Designing an antibody against a Glomus cerebriforme protein

The target, a putative restriction endonuclease domain-containing protein from Glomus cerebriforme: MPPLQPGEPDYPRVAPNFVVEIRSDSDSASRVHDKMLDWMIGGVDEAISIDPFTNIVKVYTRDLATNTVTCHEHHNCTRTTRIASQVLPGFVLSLYDILEV

The starting antibody Fv (H: and L: mark its heavy and light chains, each numbered sequentially): VH: DVQLQESGPSLVKPSQTLSLTCSVTGDSNGRLALSWIRKFPGNRLEYMGYVDYDDDTYYNPSLKSRISITRDTSKNQYYLDLNSVTTEDTATYYCANHDEFYWGQGTLVTVSA VL: DIVLTQSPATLSVTPGNSVSLSCRASQSVGYNLHWYQQKSHESPRLLIKYAVILDSGIPSRFRGRGRGTRFRLSINSVETEDFGMYFCQQSEDLPPTFGGGTKLEIK

The predicted pose of the binder on its target:
Amino acid sequence: MPPLQPGEPDYPRVAPNFVVEIRSDSDSASRVHDKMLDWMIGGVDEAISIDPFTNIVKVYTRDLATNTVTCHEHHNCTRTTRIASQVLPGFVLSLYDILEV
Amino acid sequence: DVQLQESGPSLVKPSQTLSLTCSVTGDSNGRLALSWIRKFPGNRLEYMGYVDYDDDTYYNPSLKSRISITRDTSKNQYYLDLNSVTTEDTATYYCANHDEFYWGQGTLVTVSA
Amino acid sequence: DIVLTQSPATLSVTPGNSVSLSCRASQSVGYNLHWYQQKSHESPRLLIKYAVILDSGIPSRFRGRGRGTRFRLSINSVETEDFGMYFCQQSEDLPPTFGGGTKLEIK
């Protein structure tokens, strides 16, 4: 449970927030990266960006001990690559319907 | 991990070409883009340019046609050539991992008659 | 070129106290702002990348924040090893540019 900020109601946050974004051809890789950081700063616990043009998948998480954002990159991803969620137990993201290689 | 080490002359005369080598050790997974950056006396930093693993280059327009960045993949070395130097080119020169923002130790080059 | 203005130029602090360093960009750089530490006779060391991501191996007393044109680097409970120069760098536009630095020194 994240700690309350000054002025917030005394309600615990009850569920992890999880986001997946797939880069479209109208977005640059840099603009998607900025959006993912916006999600993380906005309180999302894990965000995964999938770039079907470069076959790079980025996993953004929060280190709960320090409350800082981290980012791990998976390069050379294929349709058979599977990315396990760090916040949704048992969930594994399949890239089969997203990547062409 | 990748380690970066600059080497070359510490003294160059005006009008000559400054030539430096960045030696790379460790595993980059073939994805190293290598930058050159210099720090002038007085702590001002200037980005000079890069060469990437596809041999694409970028040069800071402030250096125009004086700069060349090349590499030798068989030796895992990267090279900086700066032509027609003046005393204003006196600086500490660093090579750096362009995409991961890690720097070598730097080498001081003095341009003096 | 995007100009980065760091303030203050010098910051004197007693170890154990906390500080905040500022970097302002002449135009938006999104999150493409990175922080380095450079001690005397050493190369720059990456602390924070993309404004908010703590680099691996960097102590958690360092924290970055900001987006767009205004950025801060915080150091909670400054240690004696933290004294030195701090630079911000943008990677939004070519050429990448650097701030003029903030010197963190013992009071």

Every structure and binding outcome here is a computational prediction, not a measurement.

1. Q: Is predicted binding preserved, improved or reduced following L:V52N? A: Greatly reduced. In CDR-L2, the valine rests against L37 and I41 on a target helix. With asparagine, no reliable pose emerges, probably because a polar amide suits these hydrophobic neighbours poorly. The starting design remains the baseline.

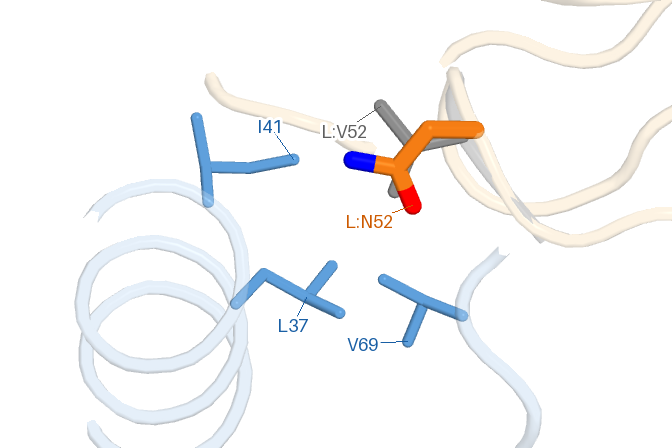
L:V52N laid onto the earlier pose, with the old side chain gray, the new one orange and target L37, I41 and V69 blue. Here and below, any dashes link polar atoms that lie close in one sampled model; the text follows the consensus of the predictions, so the two can differ.

2. Q: What is the verdict on H:N29T, H:R31Y and L:G30A together? A: Beneficial, as predicted, and all three enter the baseline. Neither CDR-H1 position holds a steady contact, before or after. In CDR-L1, the glycine grazes target D34, while alanine also brushes target R31. Elsewhere, L:L54 settles against target T68 and L:E92 forms a salt bridge with target R31. These additions may explain the gain, but no single substitution can be credited.

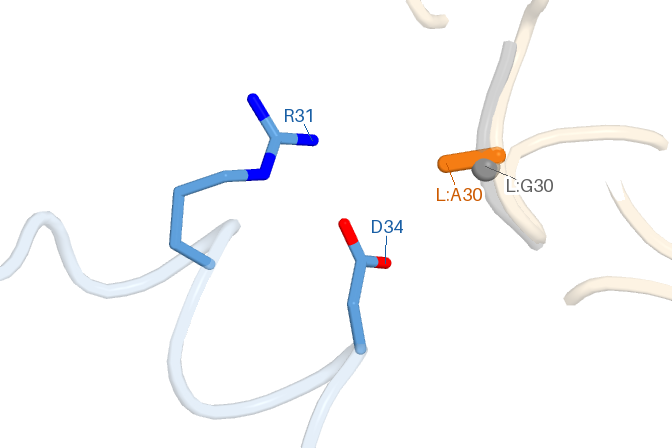
L:G30A beside target R31 and D34.

3. Q: Would L:A30T with L:N32Q be considered affinity-maturing? A: No, the pair erodes predicted affinity, and the baseline stands. Both CDR-L1 positions trade glancing contacts for hydrogen bonds, threonine to target D34 and glutamine to target S30. However, the L:L54 packing and the L:E92 salt bridge disappear. The larger side chains may shift the fit at a cost the new bonds cannot repay.

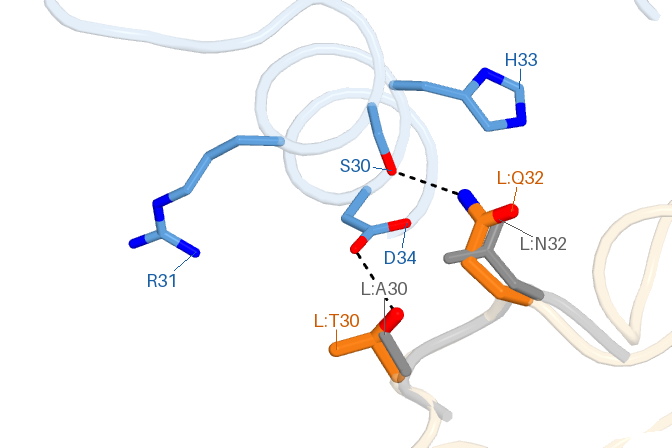
L:A30T and L:N32Q with target S30, R31, H33 and D34.

4. Q: How do H:G30N and L:V52I rate as a joint modification? A: Beneficial, most likely, and both are carried forward. H:30 makes no lasting contact in either form. Isoleucine keeps valine's hold on target L37 and I41, and neighbouring L:I53 gains packing against target Y60 and C71, although the L:E92 salt bridge is lost. An extra carbon plausibly fills the hydrophobic patch better, but its effect is not separated from the heavy-chain change.

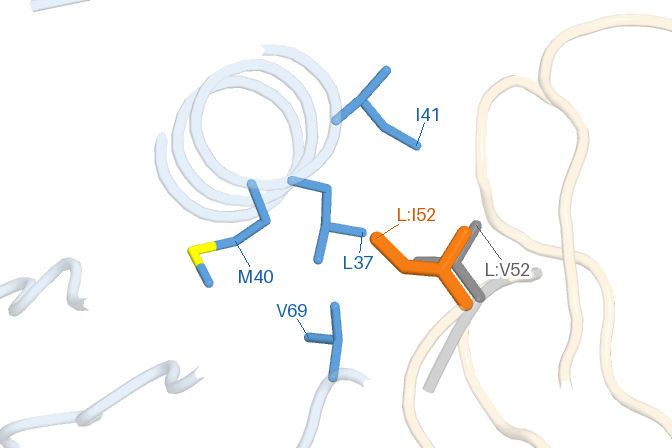
L:V52I among target L37, M40, I41 and V69.

5. Q: Is L:Y31F a good or bad idea for binding? A: A good idea: predicted affinity rises, and this becomes the baseline. The CDR-L1 tyrosine lies across target D34, L37, D38 and I41 and hydrogen-bonds to D38. Phenylalanine gives up that bond but keeps the packing. The ring seems to be what matters, and the hydroxyl may cost more to strip of water than its bond returns.

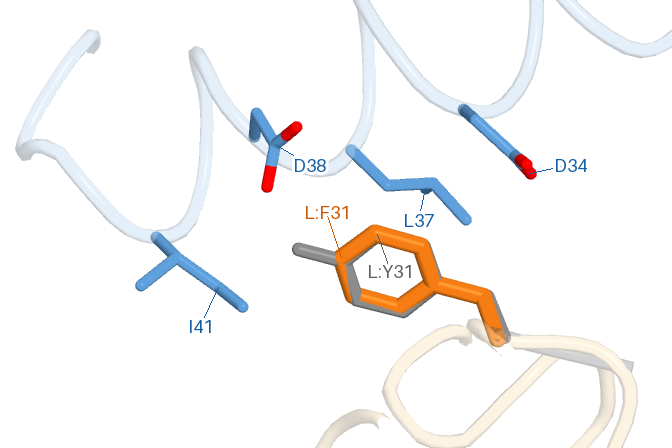
L:Y31F against target D34, L37, D38 and I41.

6. Q: On a budget that covers only improved binders, does H:T29S with L:A30I and L:Y50I qualify? A: It does not; predicted binding falls sharply, and the baseline holds. No dependable pose is found. Previously, L:Y50 in CDR-L2 leans on target H33, L:A30 skims target D34 and H:T29 has no steady partner. Losing the ring or crowding the alanine's place could be responsible.

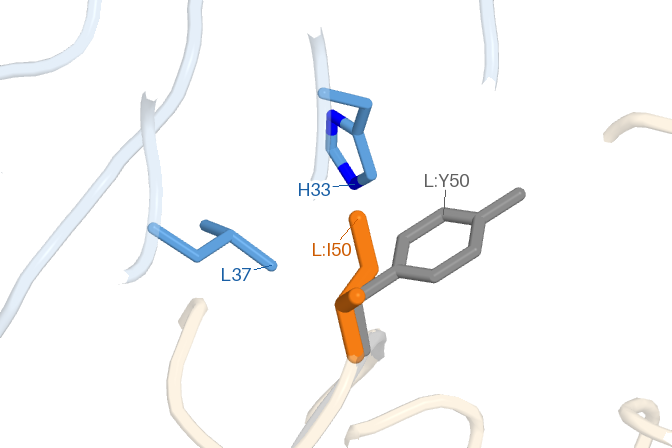
L:Y50I laid onto the earlier pose, near target H33 and L37.

7. Q: Does L:I53L preserve, improve or reduce binding? A: Predicted binding is preserved, and isoleucine stays. This CDR-L2 residue bridges target L37 on the helix and Y60, T70 and C71 on the strands. Leucine keeps these contacts and adds V69 without clear benefit, suggesting that either shape supplies enough hydrophobic bulk.

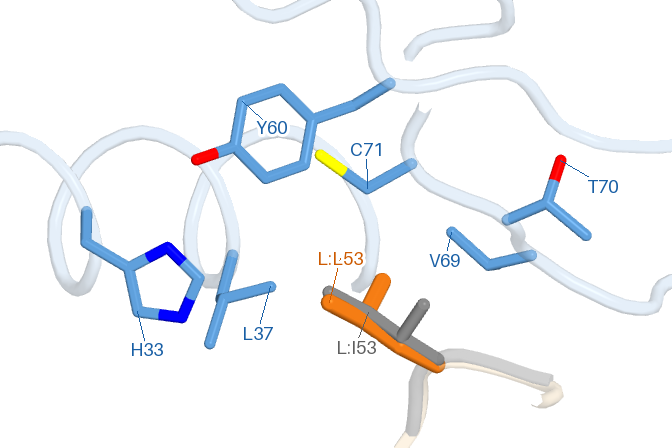
L:I53L with target L37, Y60, V69, T70 and C71.

8. Q: What is the verdict on L:Y50K, L:I53Q and L:L54N? A: Strongly detrimental in the prediction, so none is kept. In the baseline, L:Y50 meets target H33, L:I53 spans helix and strands, and L:L54 lies on target T68 while its backbone hydrogen-bonds to that of V69. The variant has no convincing pose, probably because charged and polar groups replace much of the CDR-L2 packing surface.

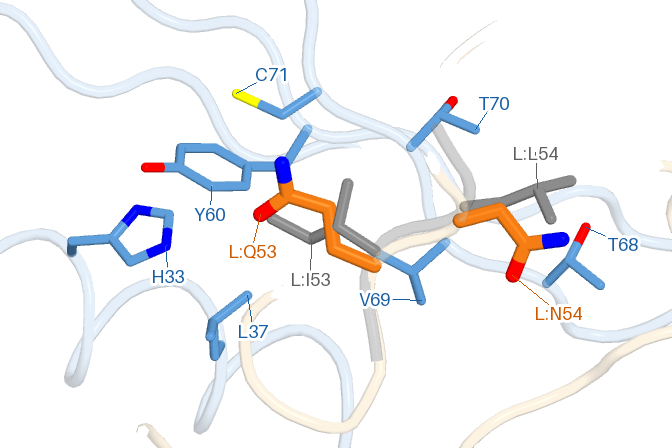
L:I53Q and L:L54N near target L37, Y60, T68, V69 and C71.

9. Q: Would H:T29H, L:I52M and L:L54S together mature affinity? A: No, predicted affinity erodes badly, and the baseline is unchanged. The complex cannot be modelled with confidence. Flexible methionine may fit target L37 and I41 less snugly than isoleucine, and serine offers little to lay against target T68. H:T29 has no stable contact to lose, but the blame cannot be divided.

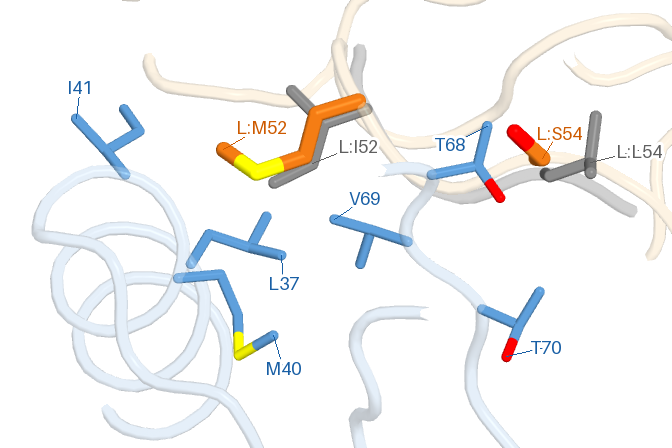
L:I52M and L:L54S near target L37, I41, T68 and V69.

10. Q: How does H:Y53S combined with L:I53L rate? A: Neutral, most likely, and neither is adopted. Leucine again adds target V69 to the isoleucine's contacts. H:53, in CDR-H2, does not steadily engage the target as tyrosine or serine. Since L:I53L alone is also neutral, this heavy-chain ring appears dispensable.

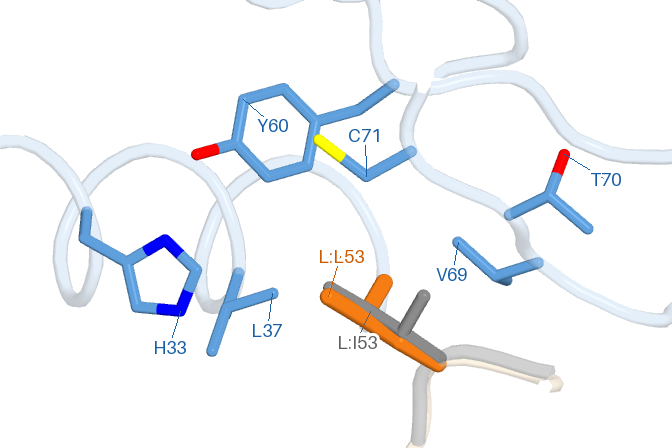
L:I53L beside target L37, Y60, V69, T70 and C71.

11. Q: Good idea or bad idea: L:F31D? A: A bad idea; predicted binding drops steeply, and phenylalanine stays. No trustworthy pose remains. Aspartate removes the ring covering target L37 and I41 and would bring a negative charge close to target D34 and D38, so lost packing and repulsion probably both contribute.

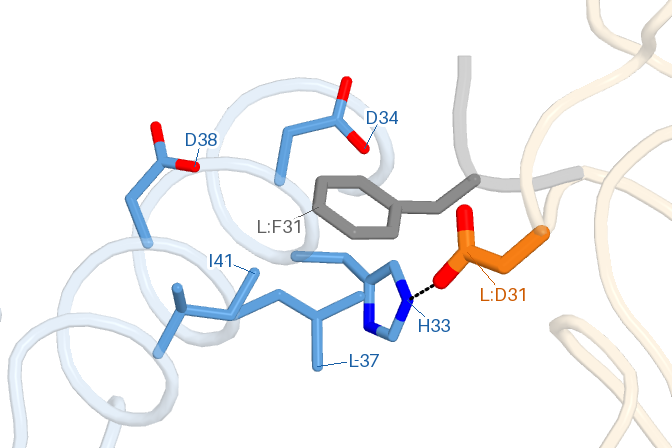
L:F31D near target D34, L37, D38 and I41.

12. Q: If only gains in binding are worth paying for, does H:N30R with L:F31H qualify? A: No, predicted binding goes down, and the baseline stands. H:30 still has no steady contact. Histidine hydrogen-bonds to target D34 and D38 and packs against D34 and L37, but loses I41. L:Y50 gains target L37, and framework L:R67 gains target I41. Though the substitutions are not separated, the result agrees with round 5: hydrophobic coverage seems worth more at L:31 than hydrogen bonds.

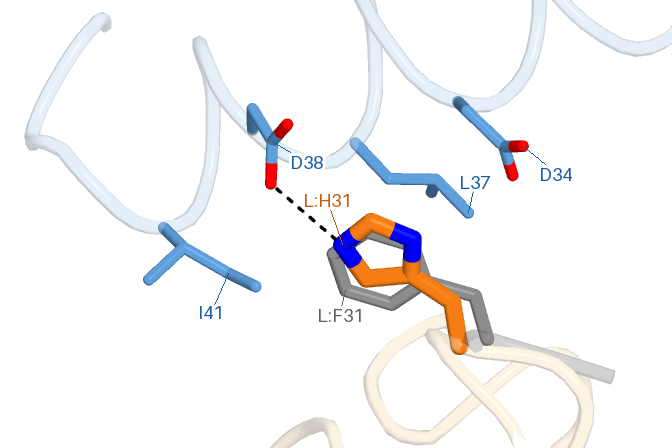
L:F31H against target D34, L37, D38 and I41.

13. Q: Is binding preserved, improved or reduced following H:N30T, L:F31M and L:I52F? A: Heavily reduced, by prediction, and all three are dropped. No credible pose appears. H:N30 has no steady partner, whereas L:F31 and L:I52 share target L37 and I41. Their replacements are still hydrophobic, so shape may be the problem: methionine lacks the flat ring, and phenylalanine may be too bulky at L:52.

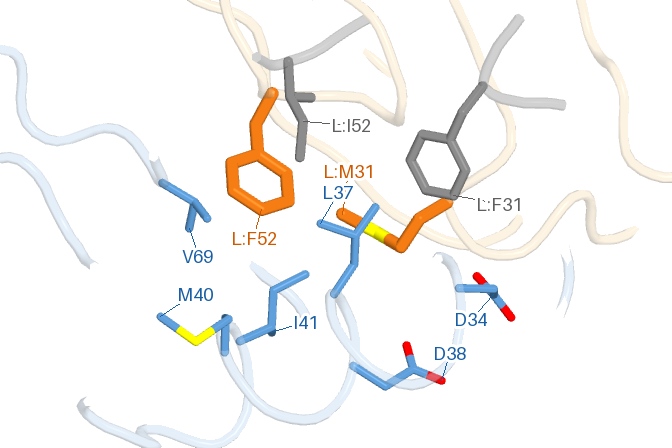
L:F31M and L:I52F near target D34, L37, D38 and I41.

14. Q: What is the verdict on H:T29D? A: Predicted to be neutral, so threonine stays. Neither residue makes sustained contact with the target, which probably explains why this CDR-H1 position tolerates a new charge.

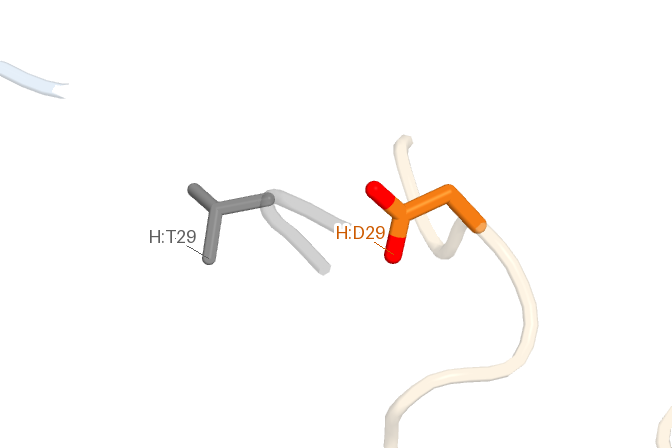
H:T29D, with the old binder laid onto the new pose and no target residue close enough to draw.

15. Q: Would H:N30H, L:Y50L and L:L54I count as affinity maturation? A: No, they severely erode predicted affinity and are not kept. Leucine still meets target H33, isoleucine retains the T68 packing and V69 backbone bond, and H:30 remains without a steady partner. The contacts do not explain the loss, although an aromatic ring may suit H33 better than leucine does.

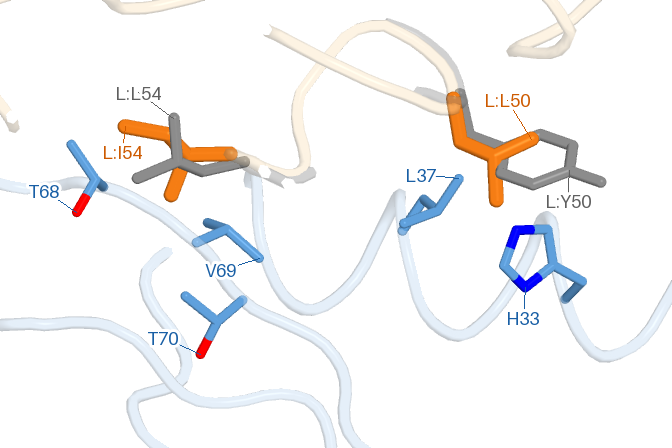
L:Y50L and L:L54I with target H33, L37, T68 and V69.

16. Q: How does L:P96W rate as a modification? A: Very harmful, most likely, so proline stays. This CDR-L3 position has no steady target contact before or after, leaving the loss unexplained by contacts. Replacing a rigid proline with bulky tryptophan might disturb the loop or the pairing of the two chains.

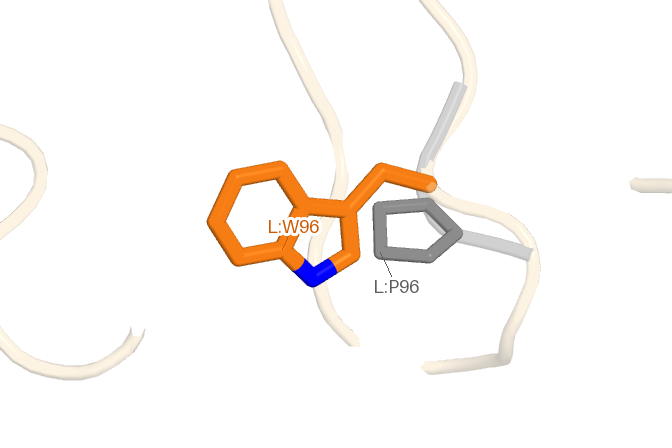
L:P96W, with no target residue close enough to draw.

The best design is the baseline reached in round 5. It carries H:N29T, H:G30N, H:R31Y, L:G30A, L:Y31F and L:V52I, has a confidently modelled interface, and is predicted to bind far better than the start.

Its sequence: VH: DVQLQESGPSLVKPSQTLSLTCSVTGDSTNYLALSWIRKFPGNRLEYMGYVDYDDDTYYNPSLKSRISITRDTSKNQYYLDLNSVTTEDTATYYCANHDEFYWGQGTLVTVSA VL: DIVLTQSPATLSVTPGNSVSLSCRASQSVAFNLHWYQQKSHESPRLLIKYAIILDSGIPSRFRGRGRGTRFRLSINSVETEDFGMYFCQQSEDLPPTFGGGTKLEIK

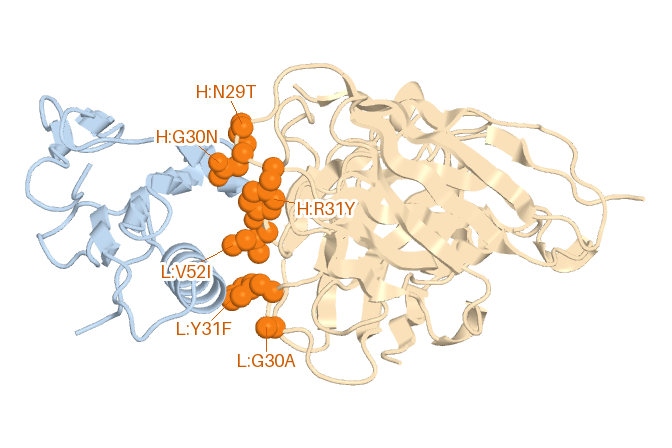
The whole final complex, with the target pale blue, the binder pale orange and side chains that differ from the start as orange spheres.

What does this target want from a binder? The predictions favor a light-chain surface that covers the helix around target L37 and I41 and extends onto the neighbouring strands. They favor phenylalanine at L:31 and a branched hydrophobic residue at L:52, with isoleucine in the best design. L:53 accepts isoleucine or leucine against target L37, Y60, T70 and C71. Tyrosine at L:50, on target H33, and leucine at L:54, on T68 with a backbone bond to V69, are best retained, though neither is changed on its own.

The framework contributes too: L:R67 forms a salt bridge with target D38, while L:S60 and L:R63 rest against target T66 and N67. The heavy chain makes no steady contact.

The predictions argue against asparagine at L:52, aspartate at L:31 and tryptophan at L:96. Less certainly, since the evidence comes from combined substitutions, they discourage enlarging L:A30, making CDR-L2 more polar, and trading hydrophobic packing for extra hydrogen bonds.